The binder covered a partly helical, partly looped surface of an ANTAR domain-containing protein from an unclassified Streptomyces, where tryptophans and histidines lay among charged side chains. All structures and outcomes were computed rather than measured, with each effect obtained by comparing how predicted interfaces scored.

The target sequence was: MTDEDFPDDKVAALQEEVAALQEEVDQLRQAVISHAVIDQAIGVLIAVRGLRSDEGWNVLREVSQHTNIKVREIARHVLWWAHSGWLLPEIRPKLHAAVVNARRARREAEAAFRQDDRADGSGQPAGRGSPR

The starting design was a 74-residue minibinder: SFFDNLSEKERLIRLISHFIYEFRREQRIYGPDPFREGAAELRALRERAREGDEDPDELGERAVAVVRRVDAAV

A model of the two together, with the target as the first chain:
Amino acid sequence: MTDEDFPDDKVAALQEEVAALQEEVDQLRQAVISHAVIDQAIGVLIAVRGLRSDEGWNVLREVSQHTNIKVREIARHVLWWAHSGWLLPEIRPKLHAAVVNARRARREAEAAFRQDDRADGSGQPAGRGSPR
Amino acid sequence: SFFDNLSEKERLIRLISHFIYEFRREQRIYGPDPFREGAAELRALRERAREGDEDPDELGERAVAVVRRVDAAV
């Protein structure tokens, strides 16, 4: 039933397939670029702010949430700051606050861990009052 | 810090210079006209920054806007 008078159908189908593959390639390329940029920005935050890797990620995410700017774009701004010393004014106070929050969260997590370790009873048997 | 001795004006000039470098590099690699036009705008912003009569934060926001517009065009 298909005849040579339908070359437009085959061309259109191939064009749709090419467009779909191009979109997939673009999506994959953007994911790779976004991952590299974010990792570089975390490295800057580790080196300059003394953060742990997971804290660096949480800082970028927090700034993203408070500015409504995507995390990859926040990371680009951090890298631009690493090159120049200039940071977008909207981001400056949010980044500072996020670093402060990350340090607070570290202290709270460390305190909670010490509390759970005592509550495990390894050093404080149940039913004996601790002198206090 | 590498930046402790830099004024806000000097930091802005370094930012804009970095953007111009990036656009020239991308123009060589990818070749589209938006990078050339964007670089011309960035050079004009850098001259305004060097004159020192305008708020560095405002000029920096304009430079970032150039980058965003070029990103959308490519």

Binder F3, in a loop, and R11, R14, L15 and H18, on helix 1, lay along the target stretch from A82 to W86, while F19 met target W80. On binder helix 3, V64 and V67 made nonpolar contacts, and D57, R68 and D71 formed salt bridges with target R92, E73 and R76, respectively. Each trial was compared with the running best, initially this design.

The first trial, F3R+L12F, was disfavored by the calculation. F3 had rested against target A82, H83, S84 and G85; arginine hydrogen-bonded to the A82 backbone but lost H83, while binder F2 gained contact with target W81 and A82. On helix 1, L12 had grazed target W86, and phenylalanine found no steady partner. Neither mutation could be blamed individually.

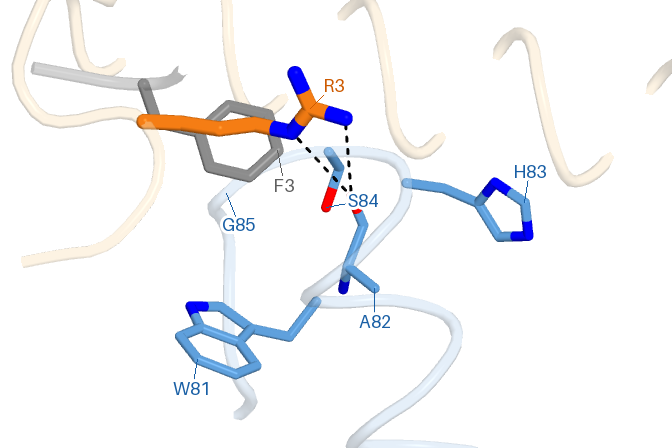
F3R is shown with the old side chain in gray, the new one in orange, and target W81 through G85 in blue. Dashes in these pictures mark polar contacts in a single prediction; the description keeps to bonds found in a majority of the models.

In the second trial, L15N gave a large predicted loss. Leucine had lain against target S84 and W86, whereas the variant could not be placed reliably. A polar amide probably suited the space beside the tryptophan ring poorly, since burying it costs hydrogen bonds to water.

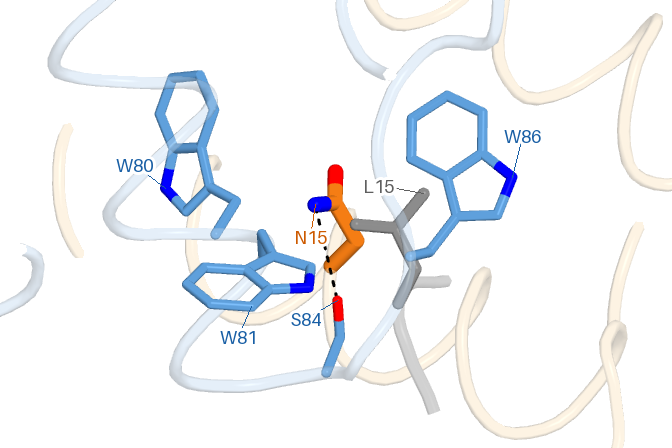
L15N is shown near target W80, W81, S84 and W86.

The third trial, L15P, underperformed badly in silico. The binder shifted, and proline met target W80, H83 and S84 but not W86; binder R11 also left target G85 and W86 for S84. Proline lacks a backbone amide hydrogen and may have distorted helix 1.

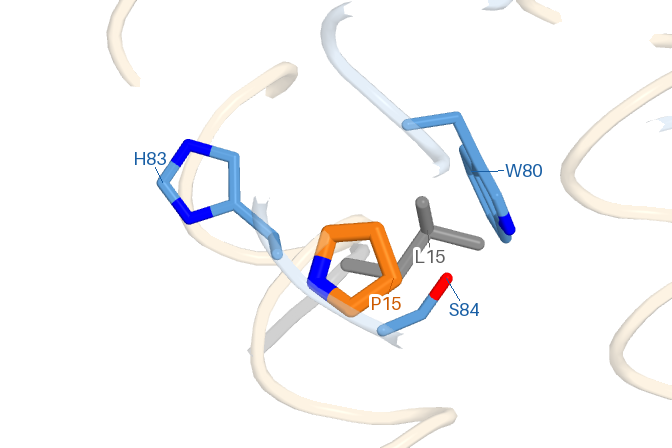
L15P is shown with target W80, H83 and S84, the old binder overlaid on the new pose.

L15M+F19Y, the fourth trial, was predicted to be strongly deleterious. The original helix 1 residues had covered target S84, W86 and W80, and no dependable arrangement emerged without them. A longer side chain or an added hydroxyl may have crowded the tryptophans, although the effects were not separated.

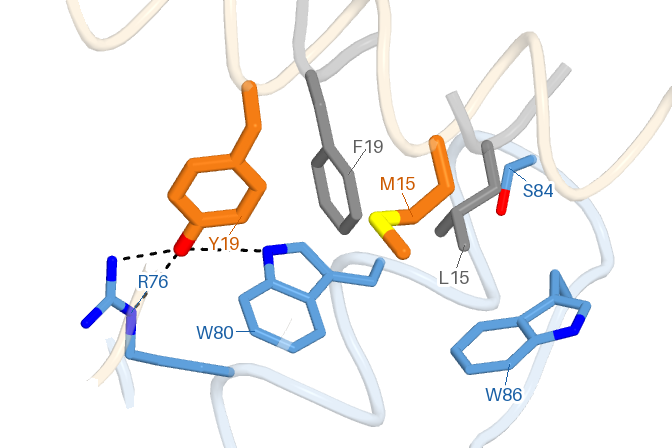
L15M+F19Y is shown beside target R76, W80, S84 and W86.

The fifth trial, F3R+G60S, was heavily disfavored by the calculation. F3 had covered target A82 through G85, and G60, on helix 3, had just reached target W86; the variant's placement was uncertain. F3R had appeared in a milder loss earlier, which cast suspicion on serine's added bulk without isolating it.

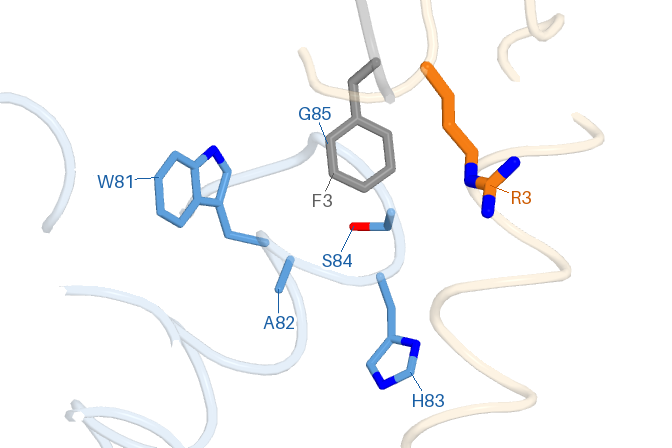
F3R is shown alongside target W81 through G85.

A large predicted loss followed R11L+E61D in the sixth trial. R11 had leaned on target G85 and W86, and E61, on helix 3, on target P89. The variant had no trustworthy pose. Both replacements were shorter, so either might have fallen short of its partner.

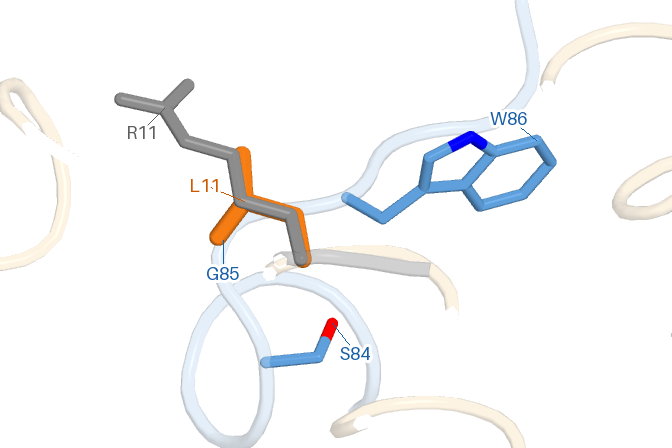
R11L is shown with target S84, G85 and W86, the variant superimposed on the earlier pose.

F3N, in the seventh trial, was predicted to be neutral and was not retained. Asparagine kept only target G85 from the phenylalanine's contacts, while binder F2 reached target A82. The ring at position 3 thus seemed dispensable, perhaps because its neighbor partly compensated.

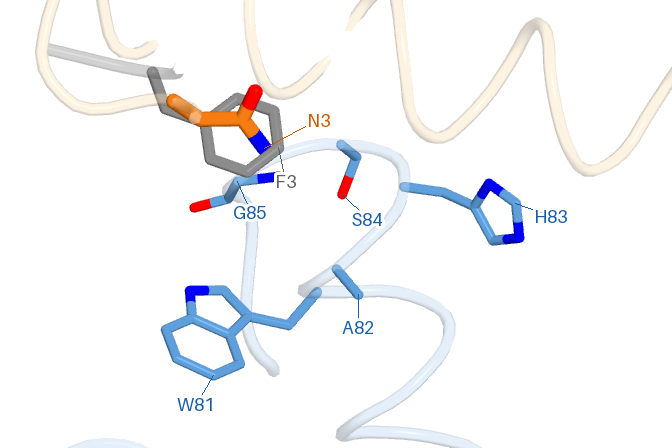
F3N is shown next to target W81 through G85.

The eighth trial, V64S, was predicted to be very harmful. Valine had nestled among target H77, W80, W86 and L88, whereas serine only brushed W86 and L88. The smaller, polar side chain presumably left this largely hydrophobic hollow underfilled.

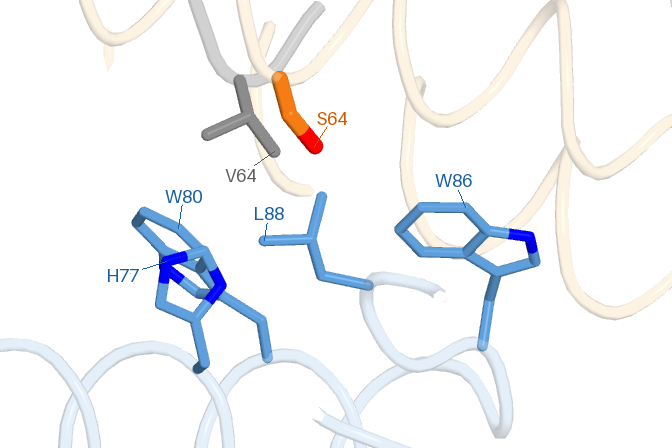
V64S is shown among target H77, W80, W86 and L88.

In the ninth trial, L15P+F19Q greatly underperformed the running best in silico. Contacts with target S84, W86 and W80 gave way to an unresolved pose. Proline alone had already been damaging, so little could be learned about glutamine.

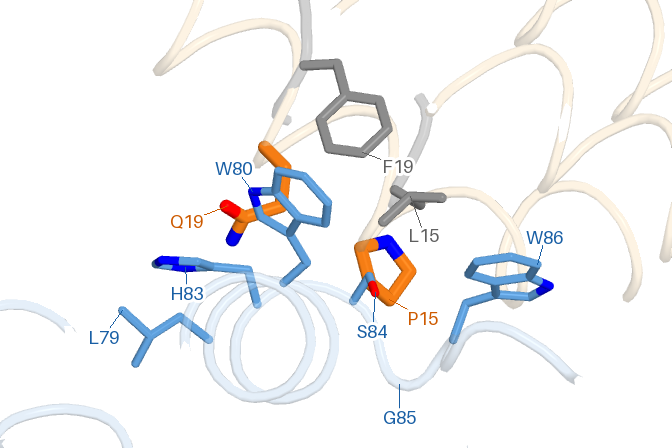
L15P+F19Q is shown with target W80, S84, W86 and their neighbors, the variant overlaid on the earlier pose.

The calculation strongly disfavored V64Q in the tenth trial. Glutamine still touched target H77, W80 and L88, and added a hydrogen bond to H77. However, it lost target W86, as did the hydrogen bond from binder D57. Together with serine, this suggested that the site preferred a compact nonpolar group, for which a new polar bond was no substitute.

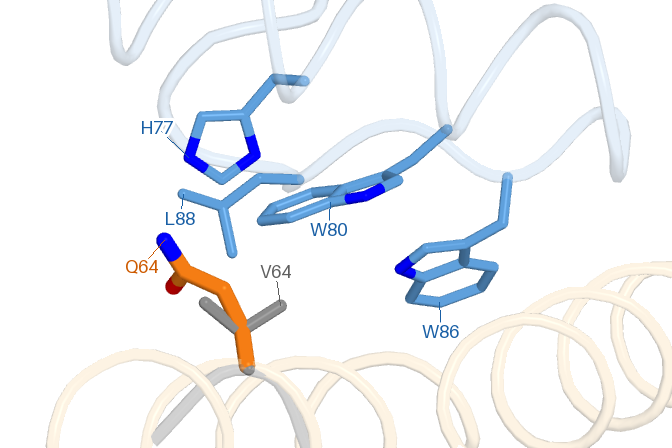
V64Q is shown amid target H77, W80, W86 and L88.

The eleventh trial, L15E, was predicted to be highly deleterious. With leucine gone from target S84 and W86, the binder could not be positioned with confidence. As with asparagine, the likely cost was stripping water from a polar group, here a charged one.

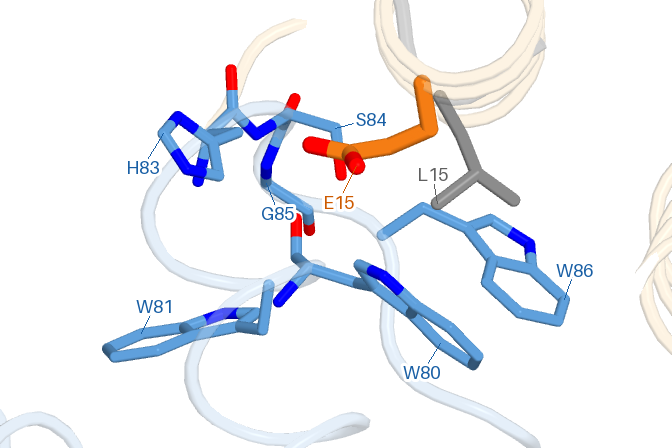
L15E is shown with target W80, W81 and H83 through W86, the variant superimposed on the earlier pose.

F19K produced a large predicted loss in the twelfth trial. Lysine still lay against target W80, and binder L12 gained target W86, so the contacts alone did not explain the result. A flexible, charged chain may have replaced an aromatic face poorly.

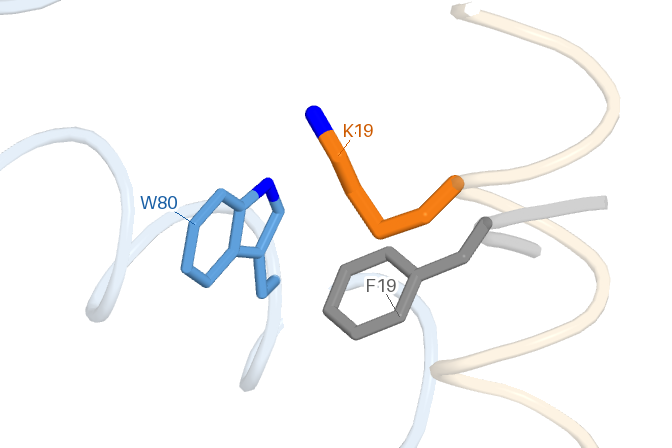
F19K is shown against target W80.

The thirteenth trial, R11W+E61R, was predicted to be severely harmful. The original residues had met target G85, W86 and P89, but the variant yielded no credible placement. Either the bulky indole or the charge reversal could have been responsible.

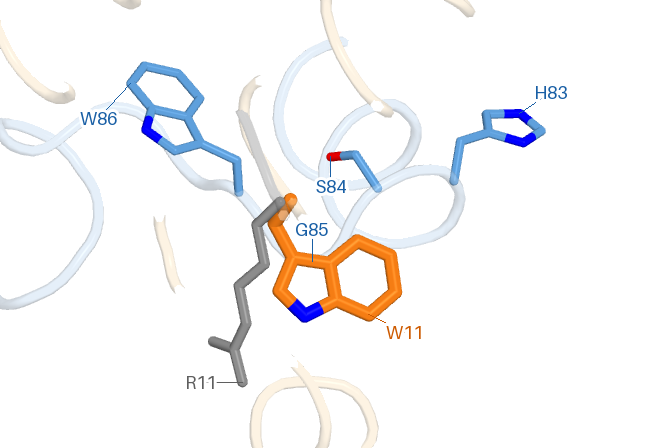
R11W is shown with target H83 through W86, the variant overlaid on the earlier pose.

In the fourteenth trial, L15A outperformed the starting design in silico and became the running best. Alanine kept target W86 and gave up S84, while on the same binder helix L12 settled against W86 and E22 hydrogen-bonded to target W80. A small, nonpolar, helix-favoring residue plausibly let its neighbors approach the tryptophans, without the polarity of asparagine and glutamate or the backbone strain of proline.

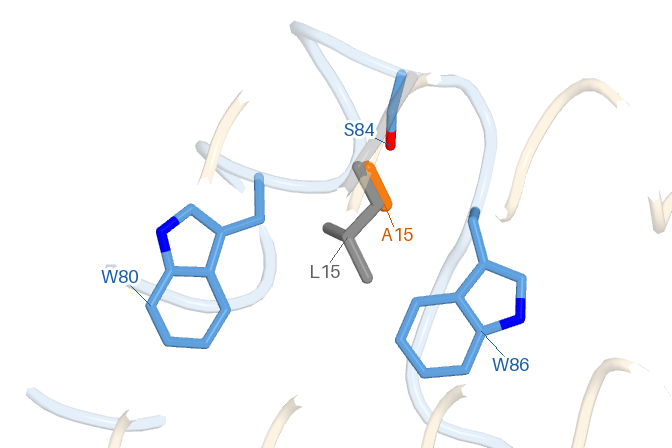
L15A is shown beside target W80, S84 and W86.

The fifteenth trial added R11E+V67I to this design and was sharply disfavored by the calculation. R11 had contacted target G85 and W86, and V67 target W80; afterward the pose was unreliable. Reversed charge or extra bulk might have contributed. Every replacement of R11 had accompanied a large loss, but always alongside another mutation.

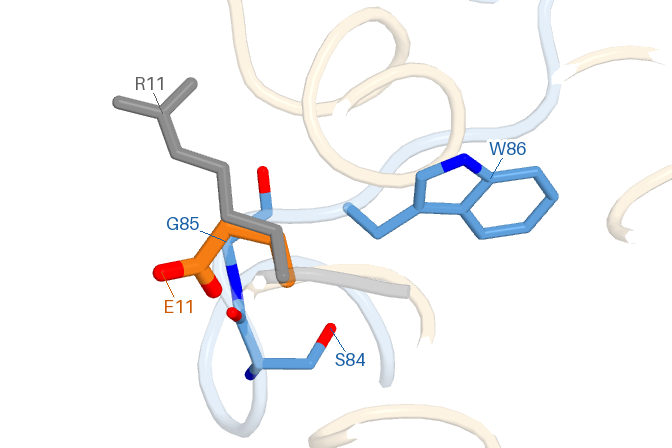
R11E is shown with target S84, G85 and W86, the variant superimposed on the earlier pose.

E26D+E58A, the sixteenth trial, was predicted to be beneficial and joined L15A in the running best. Neither position 26, on helix 1, nor position 58, on helix 3, touched the target steadily before or after. The contacts left the gain unexplained, and neither the shortened acid nor the removed charge could be credited alone.

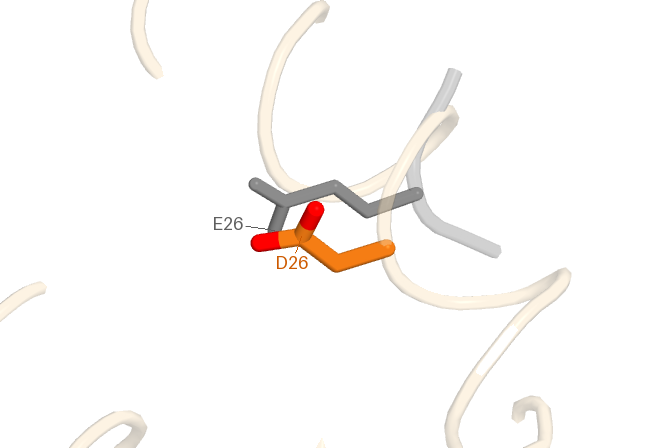
E26D is shown with no target residue near enough to be drawn.

The seventeenth trial, D57N+G60S, brought a large predicted loss. D57 had hydrogen-bonded to target W86, touched P89 and paired with R92, whereas neutral asparagine merely rested against W86. Serine pressed on target W80 and W86, where glycine had only skimmed W86. The binder shifted, and its R11 lost target G85 and W86. The missing charge, crowding at position 60, or both may have displaced it.

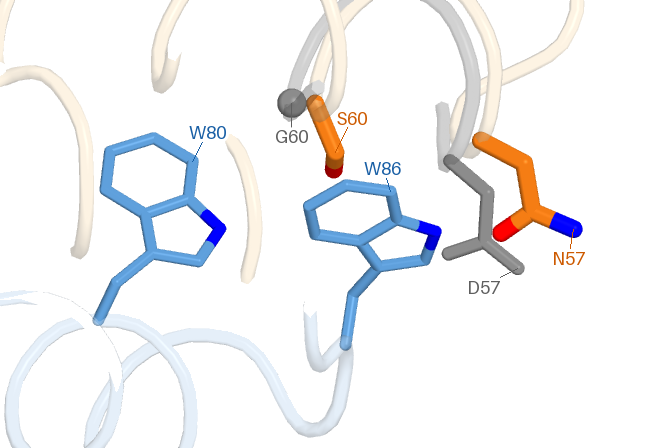
D57N+G60S is shown with target W80 and W86, the old binder overlaid on the new pose.

The overall best design carried L15A+E26D+E58A. It far outperformed the start in silico, and its interface was predicted with confidence. Its sequence was: SFFDNLSEKERLIRAISHFIYEFRRDQRIYGPDPFREGAAELRALRERAREGDEDPDALGERAVAVVRRVDAAV

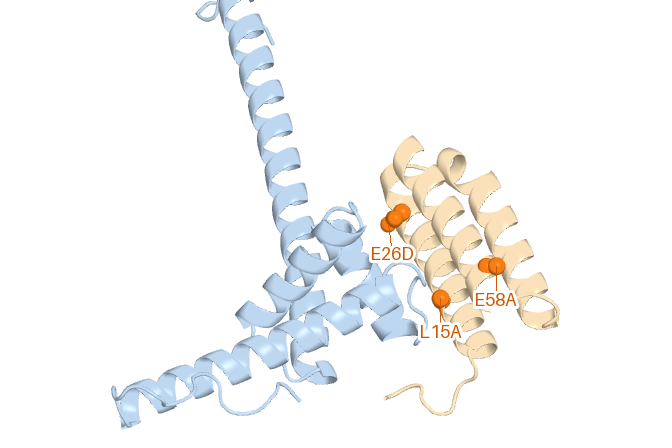
The final complex is shown with the target in pale blue, the binder in pale orange, and side chains differing from the start as orange spheres.

Taken together, the predictions favored a binder fitted closely around target W80 and W86, with a small nonpolar alanine at position 15, an aromatic ring at 19 and a compact hydrophobic valine at 64. In the final model, binder R11 and L12 also lay against W86, and V67 against W80. Polar contacts surrounded this center: binder D57 engaged target W86 and R92, E22 engaged target W80 and R76, D71 paired with target R76, and R14 bonded to the target H83 backbone. None of these surrounding residues was mutated alone, so their individual worth remained uncertain, while binder position 3 tolerated asparagine.

The calculations disfavored polar residues or proline at binder position 15, lysine at 19, and polar replacements at 64. On the weaker evidence of paired mutations, they also favored keeping arginine at 11, aspartate at 57 and glycine at 60, all beside target W86.